A binder for this site has to cover greasy helical side chains while accommodating the charged and polar groups on the loops beside them. The target is a response regulator receiver domain-containing protein from Hymenobacter, possibly just one domain of it, and the binder is a 115-residue nanobody.

Target: MKKVLLIVDDEPAMRLILEHYFGTDYQVVTKANGPEAVQWLESGNCPAAIVADYSMPVMNGARFIQRIRADKVCHSVPLIILSGKDSSSTRIECLKMGADDYQIKPFSPEELALRLQNLLNRVRA

Starting nanobody: EVQLVESGGGLVQAGESLRLSCAASGSISGFMFIGWYRQPPGKQREGVAAIDISGRAYYAESVKGRFAISKANAKNTVYLQMNSLRPEDTAVYYCKVLRSDDSYWGQGTQVTVSS

The two are predicted to dock like this:
């Protein structure tokens, strides 16, 4: 039974890359923005993990973390933020709001996969 | 700032091939991805193909097996080989590069496939 991975990124090429890369090991669900991802969660869905871009229209990564951590069912879901901002203040803000990890762009999908696996393995260890 | 110029578009008949080029004003190594997008008449822009930082290629299902993306880092150029063209491939084709969170678009090149 494949775990569900929710990917939230407004960039079509990023959704294509990550869906292809992770689709072998996960049931990948992609959403183009925070509101669509939230609507999917509110429809009774809860993924095993979330990967979300920081720089999204309508609902940026910080607002998205806040909304996920307030969710009645999925508030504890492992959450990685992707960002081109390598500033300490942005990373600290995301971690304080409840992100479990923060992946700086540019990165290879292999780097992200290792971070994701480490988070999921910690729950099992 | 990276400037991108697409070329190679044109009018062709169904079943024919075209090769698009995207020439960049600077280095195309080290970007998160380099990709081709298209905007069919009256529709939203959609992703077609991408190469990630490791050089791995990815394709939309509608073009898989017919299109091939490649890059020549020494020439700062990305290519899209389009084979077995169909009328539904008619669109303005754009290349895009994504660095960190900054992205750069070309101006587009028209591809028209007649039946």
């Amino acid at each position: 039974m494949k775990k569900v991975l929710l990917i939230v990124d407004d960039e079509p090429a990023m959704r294509l890359i990550l869906e292809h890369y992770f689709g072998t090991d996960y049931q990948v669900v992609t959403k183009a923005n925070g509101p669509e991802a939230v609507q999917w969660l509110e429809s009774g869905n809860c993924p095993a993990a979330i990967v979300a871009d920081y720089s999204m229209p309508v609902m940026n990564g910080a607002r998205f973390i806040q909304r996920i951590r307030a969710d009645k069912v999925c508030h504890s879901v492992p959450l990685i933020i992707l960002s081109g901002k390598d500033s300490s203040s942005t990373r600290i803000e995301c971690l304080k709001m409840g992100a479990d990890d923060y992946q700086i762009k540019p990165f290879s999908p292999e780097e992200l996969a290792l971070r994701l696996q480490n988070l999921l393995n910690r729950v099992r260890a | 700032e990276v400037q991108l110029v697409e070329s190679g578009g044109g009018l062709v008949q169904a079943g024919e091939s075209l090769r698009l080029s995207c020439a960049a004003s600077g280095s195309i190594s080290g970007f998160m991805f380099i990709g081709w997008y298209r905007q069919p008449p009256g529709k939203q822009r959609e992703g077609v193909a991408a190469i990630d930082i490791s050089g791995r290629a990815y394709y939309a299902e509608s073009v898989k097996g017919r299109f091939a993306i490649s890059k020549a880092n020494a020439k700062n150029t990305v290519y899209l080989q389009m084979n077995s063209l169909r009328p539904e491939d008619t669109a303005v084709y754009y290349c895009k590069v994504l660095r960190s969170d900054d992205s750069y678009w070309g101006q587009g090149t028209q591809v028209t496939v007649s039946s």

Numbering runs sequentially along each chain, without an antibody scheme. All structures are modelled, and every binding outcome is a prediction drawn from them, not a measurement.

Initially, the binder's M32, F33, A50 and Y58 cover a target patch that includes M14, I17 and H20, while its Y37 and K96 engage the target's E11. Each trial makes one mutation in the template, the best design so far.

## Trial 1: A57→P

Consider A57→P, which is predicted to leave binding about the same. Neither residue makes steady contact with the target from this CDR2 position. Proline restricts the backbone, apparently at little cost or benefit here, and the template keeps alanine.

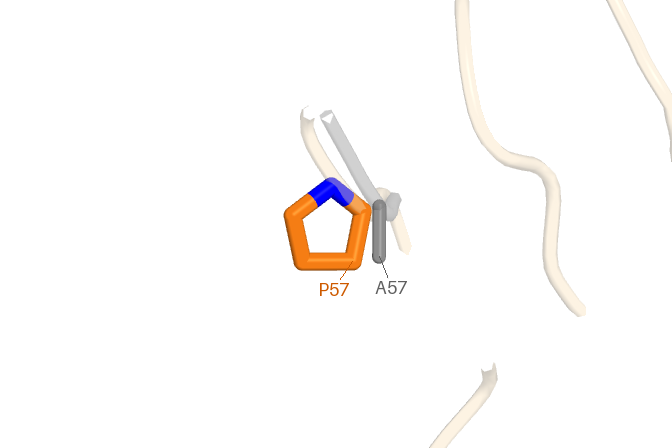
A57→P, with no target residue near enough to draw; close-ups show the old side chain in gray, the new in orange and target residues in blue. Only one of the repeated predictions is pictured each time, with dashes for its possible hydrogen bonds; the text counts only contacts that most of the models share.

## Trial 2: G30→T

The predicted verdict on G30→T is weaker binding. Both residues only graze the target's P106, so contacts do not explain the loss. Threonine branches close to the backbone, which may suit this part of CDR1 poorly. Glycine stays.

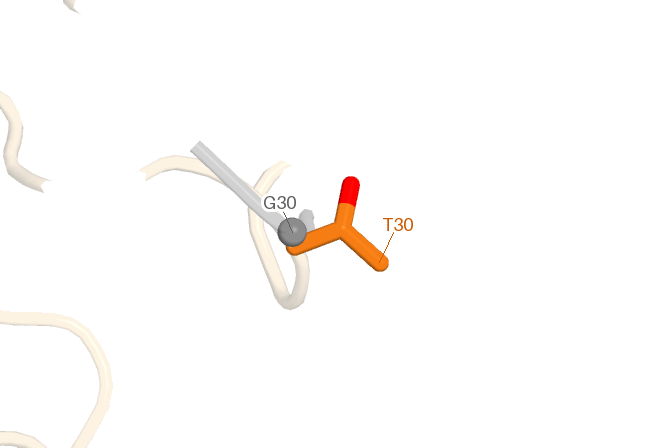
G30→T, with no target residue near enough to draw.

## Trial 3: Y58→K

In the modelled complex, Y58→K is predicted to bind far less favorably than the template. Lysine lies against the same target residues as this CDR2 tyrosine, L16, I17 and H20, and the binder's D52 gains contact with I17. The likely cost is placing a positive charge against a largely nonpolar surface. The mutation is dropped.

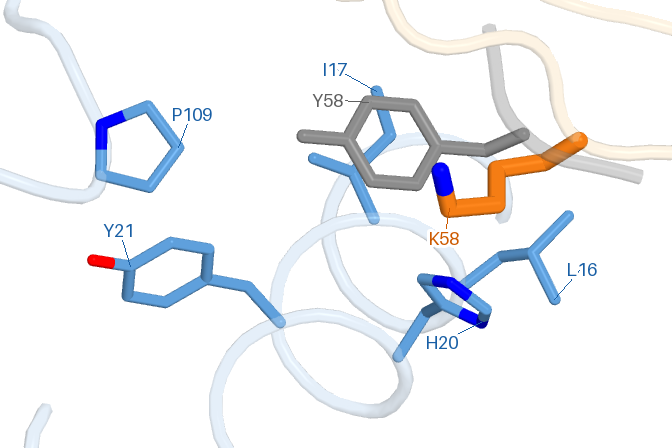
Y58→K with the target's L16, I17, H20, Y21 and P109.

## Trial 4: Y59→W

Next comes Y59→W, which is predicted to improve binding. The CDR2 tyrosine only brushes the target's L16, whereas tryptophan lightly touches both L16 and H20. Its larger ring plausibly covers more of the helix's edge. W59 joins the template.

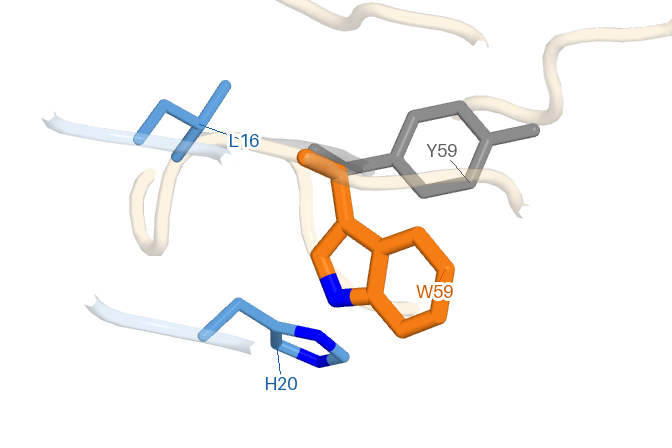
Y59→W with the target's L16 and H20.

## Trial 5: S100→A

For S100→A, the computed verdict is equivalent binding. In CDR3, serine rests on the target's G84, while alanine makes glancing contact with G84, K105 and P106. The hydroxyl seems dispensable, but removing it brings no advantage, so serine remains.

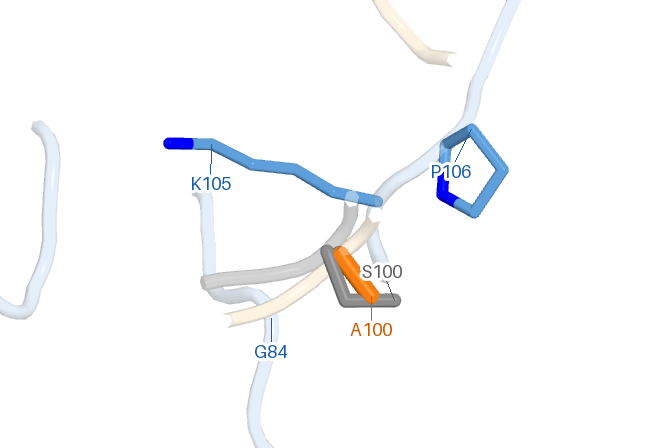
S100→A with the target's G84, K105 and P106.

## Trial 6: G30→R

The G30→R variant is predicted to bind more favorably than the template. Arginine settles against the target's P106, which glycine hardly reaches. Its long, flexible chain may supply packing that the short, branched threonine cannot. The gain comes even though the binder's S100 loses its packing on the target's G84 and D101 loses a hydrogen bond to that residue's backbone. R30 is carried forward.

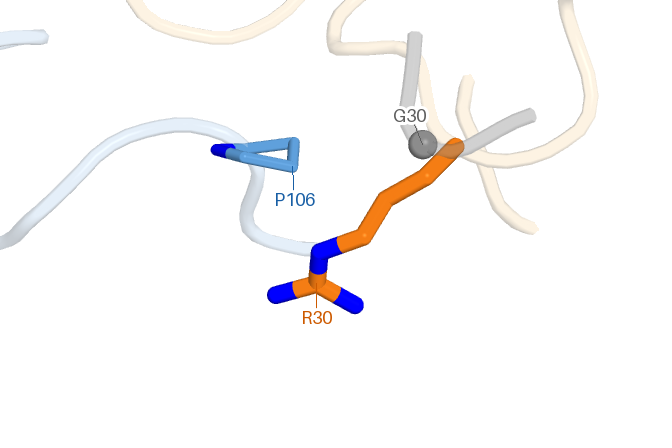
G30→R with the target's P106.

## Trial 7: I53→V

Consider I53→V, which is expected to weaken binding. This CDR2 isoleucine sits against the target's P106 and S108, but valine, one carbon smaller, holds no steady contact. The binder's D52 and Y58 also lose contact with the target's P109 and Y21, respectively. Reach appears to matter here, and isoleucine stays.

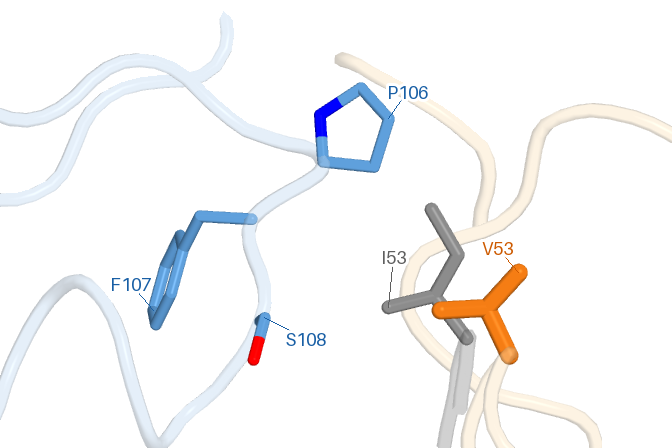
I53→V with the target's P106, F107 and S108.

## Trial 8: F31→W

The prediction for F31→W is much weaker binding. The CDR1 phenylalanine skims the target's P106, and tryptophan loses even that. Although the binder's D101 regains its hydrogen bond, D52 and I53 come away from the target's P109 and S108. The bulkier ring may disturb the neighboring loop, so a residue with little direct contact can still matter. F31 is retained.

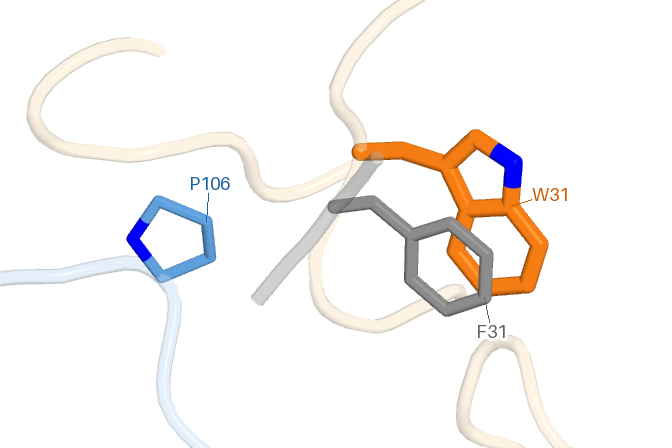
F31→W with the target's P106.

## Trial 9: S100→G

In the modelled complex, S100→G is predicted to bind less favorably than the template. Serine now lightly touches the target's G84, K105 and P106, and glycine keeps only the first two. The binder's D101 recovers its hydrogen bond to G84, without offsetting the loss. Since alanine is tolerated, glycine may leave CDR3 too flexible. Serine is kept.

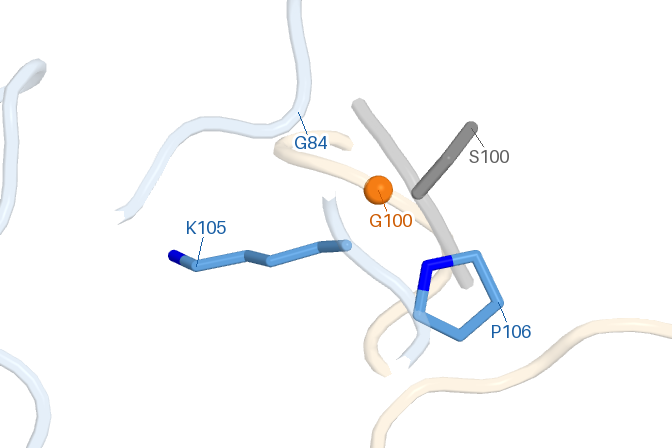
S100→G with the target's G84, K105 and P106.

## Trial 10: K96→N

Now take K96→N, which is predicted to weaken binding sharply. This CDR3 lysine forms a salt bridge with the target's E11, while the shorter, neutral asparagine only grazes E11 and A13. The binder shifts and picks up other contacts, but its Y37 loses the hydrogen bond to E11 and its F33 leaves E11 and A13. The charge pair probably anchors this whole cluster. K96 stays.

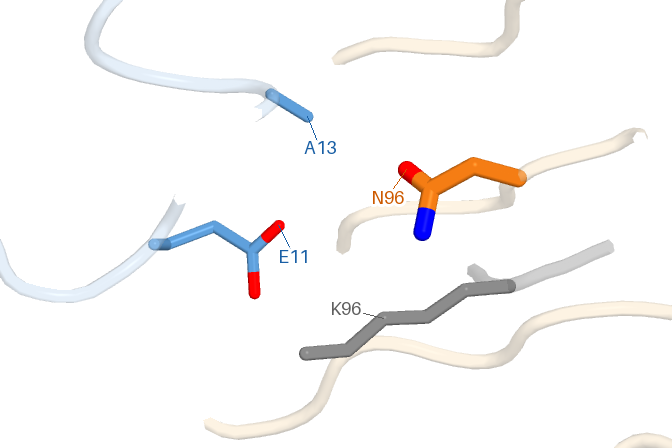
K96→N with the target's E11 and A13.

## Trial 11: Y58→T

The computed verdict on Y58→T is little change in binding. Tyrosine now covers the target's I17, H20 and Y21. Threonine keeps only H20, while the binder's D52 gains contact with I17. The ring thus seems dispensable in this template, suggesting that lysine's earlier penalty comes from its charge or length. Tyrosine remains.

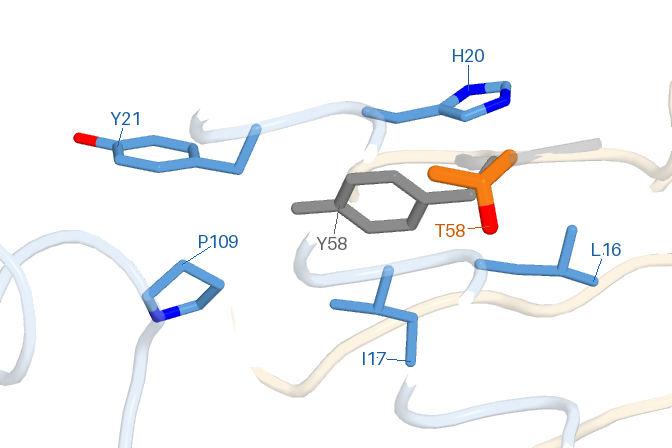
Y58→T with the target's L16, I17, H20, Y21 and P109.

## Trial 12: A50→G

The A50→G variant is expected to bind less favorably than the template. Alanine's methyl group in CDR2 meets the target's I17, and glycine makes no lasting contact. The binder repositions, gaining some contacts, but its M32 leaves the target's K105 and its F33 leaves E11 and M14. The methyl may act as a spacer that seats the binder. A50 is kept.

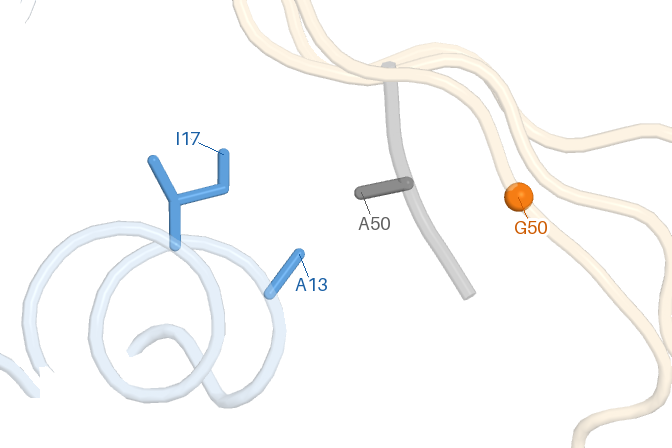
A50→G with the target's A13 and I17.

## Trial 13: S100→P

Consider S100→P, which is predicted to make binding far weaker. Proline presses on the target's K105 and P106, which serine only brushes. Yet the binder's M32, D52 and I53 lose contact with the target's M14, P109 and S108, respectively. The rigid ring may force a loop shape that gains local packing at the expense of the wider fit. Serine stays.

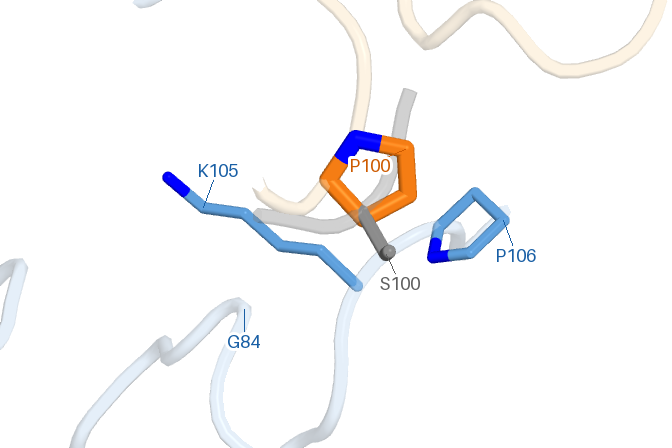
S100→P with the target's G84, K105 and P106.

## Trial 14: S54→D

For S54→D, the predicted verdict is improved binding. The CDR2 serine scarcely reaches the target's S108, whereas aspartate forms a hydrogen bond with it. The longer side chain and its carboxylate, a strong acceptor, plausibly suit this polar spot. D54 enters the template.

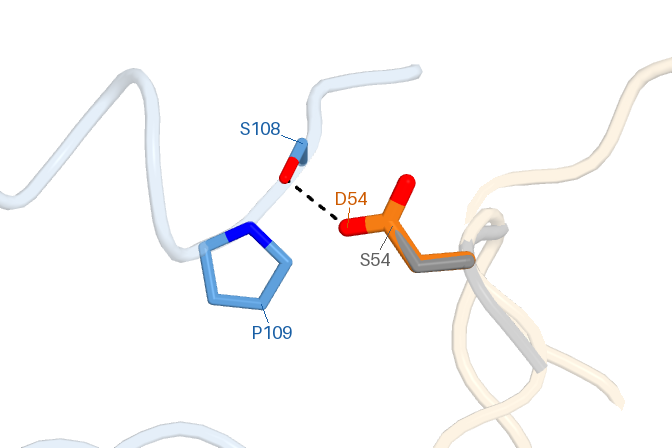
S54→D with the target's S108 and P109.

## Trial 15: R99→L

In the modelled complex, R99→L is predicted to bind about as favorably as the template. This CDR3 arginine only skims the target's K105 and P106, and leucine has no steady contact. Neither the charge nor those light touches seem to contribute much. Arginine remains.

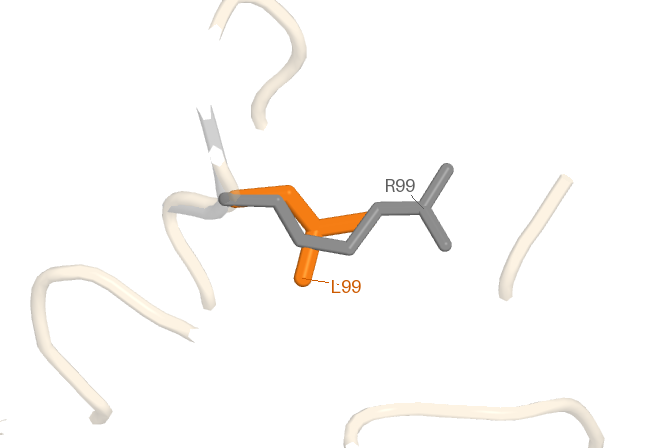
R99→L, with no target residue near enough to draw.

## Trial 16: F33→Y

Take F33→Y, which is expected to weaken binding greatly. Tyrosine keeps this CDR1 ring's contacts with the target's E11, A13, M14 and I17 and adds a hydrogen bond to E11. The binder's Y37, S100 and D101 gain interactions too, so contacts alone do not explain the result. Burying a hydroxyl may cost more in lost hydration or crowding than the new bonds repay. F33 stays.

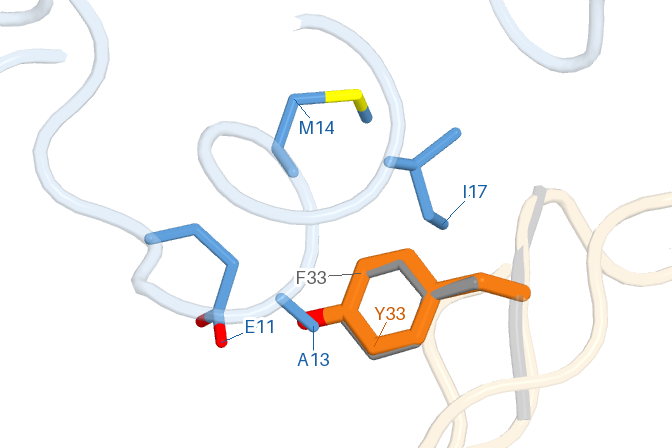
F33→Y with the target's E11, A13, M14 and I17.

## Trial 17: L98→K

The computed verdict on L98→K is essentially unchanged binding. The CDR3 leucine grazes the target's K105, while lysine makes no steady contact. Unlike at binder position 58, the new charge is probably free to stay in water. The template keeps leucine.

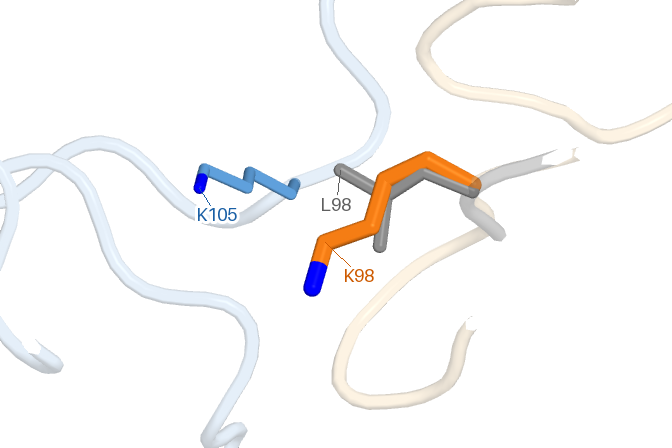
L98→K with the target's K105.

## What the target wants

The best design carries Y59→W, G30→R and S54→D. It is predicted to bind far better than the starting nanobody, with a confidently modelled interface.

Final nanobody: EVQLVESGGGLVQAGESLRLSCAASGSISRFMFIGWYRQPPGKQREGVAAIDIDGRAYWAESVKGRFAISKANAKNTVYLQMNSLRPEDTAVYYCKVLRSDDSYWGQGTQVTVSS

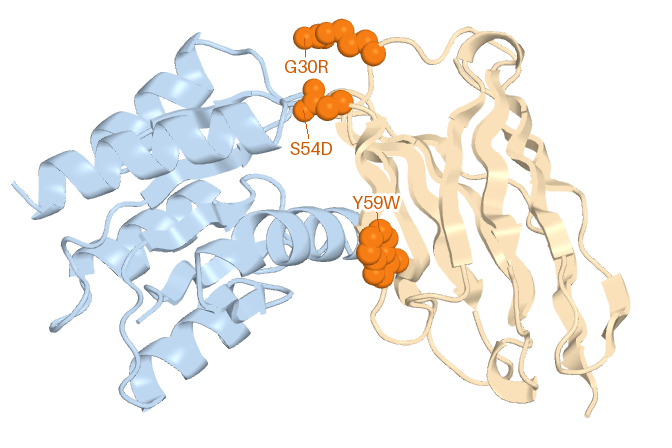
The whole final complex, with the target in pale blue, the binder in pale orange and the side chains that differ from the start as orange spheres.

The predictions favor a nonpolar center, with the binder's F33 and A50 against the target's I17 and M32 (never varied here) bridging M14 and the K105–F107 loop. Beside it, the target's E11 is best served by the positive charge of K96, supported by a hydrogen bond from Y37.

Around this center, the models favor reach: binder R30 and I53 against the target's P106, an acceptor such as D54 for S108, and the broad W59 ring against H20. Binder position 58 accepts neutral tyrosine or threonine, and position 100 small serine or alanine. Positions 57, 98 and 99 tolerate the substitutions tried.

The predictions argue against removing the binder's charge at 96, shortening 50 or 53, enlarging F31 or adding a hydroxyl to F33. They also disfavor threonine at 30, lysine at 58, and glycine or proline at 100. An extra contact appears to help only when the rest of the interface can accommodate it.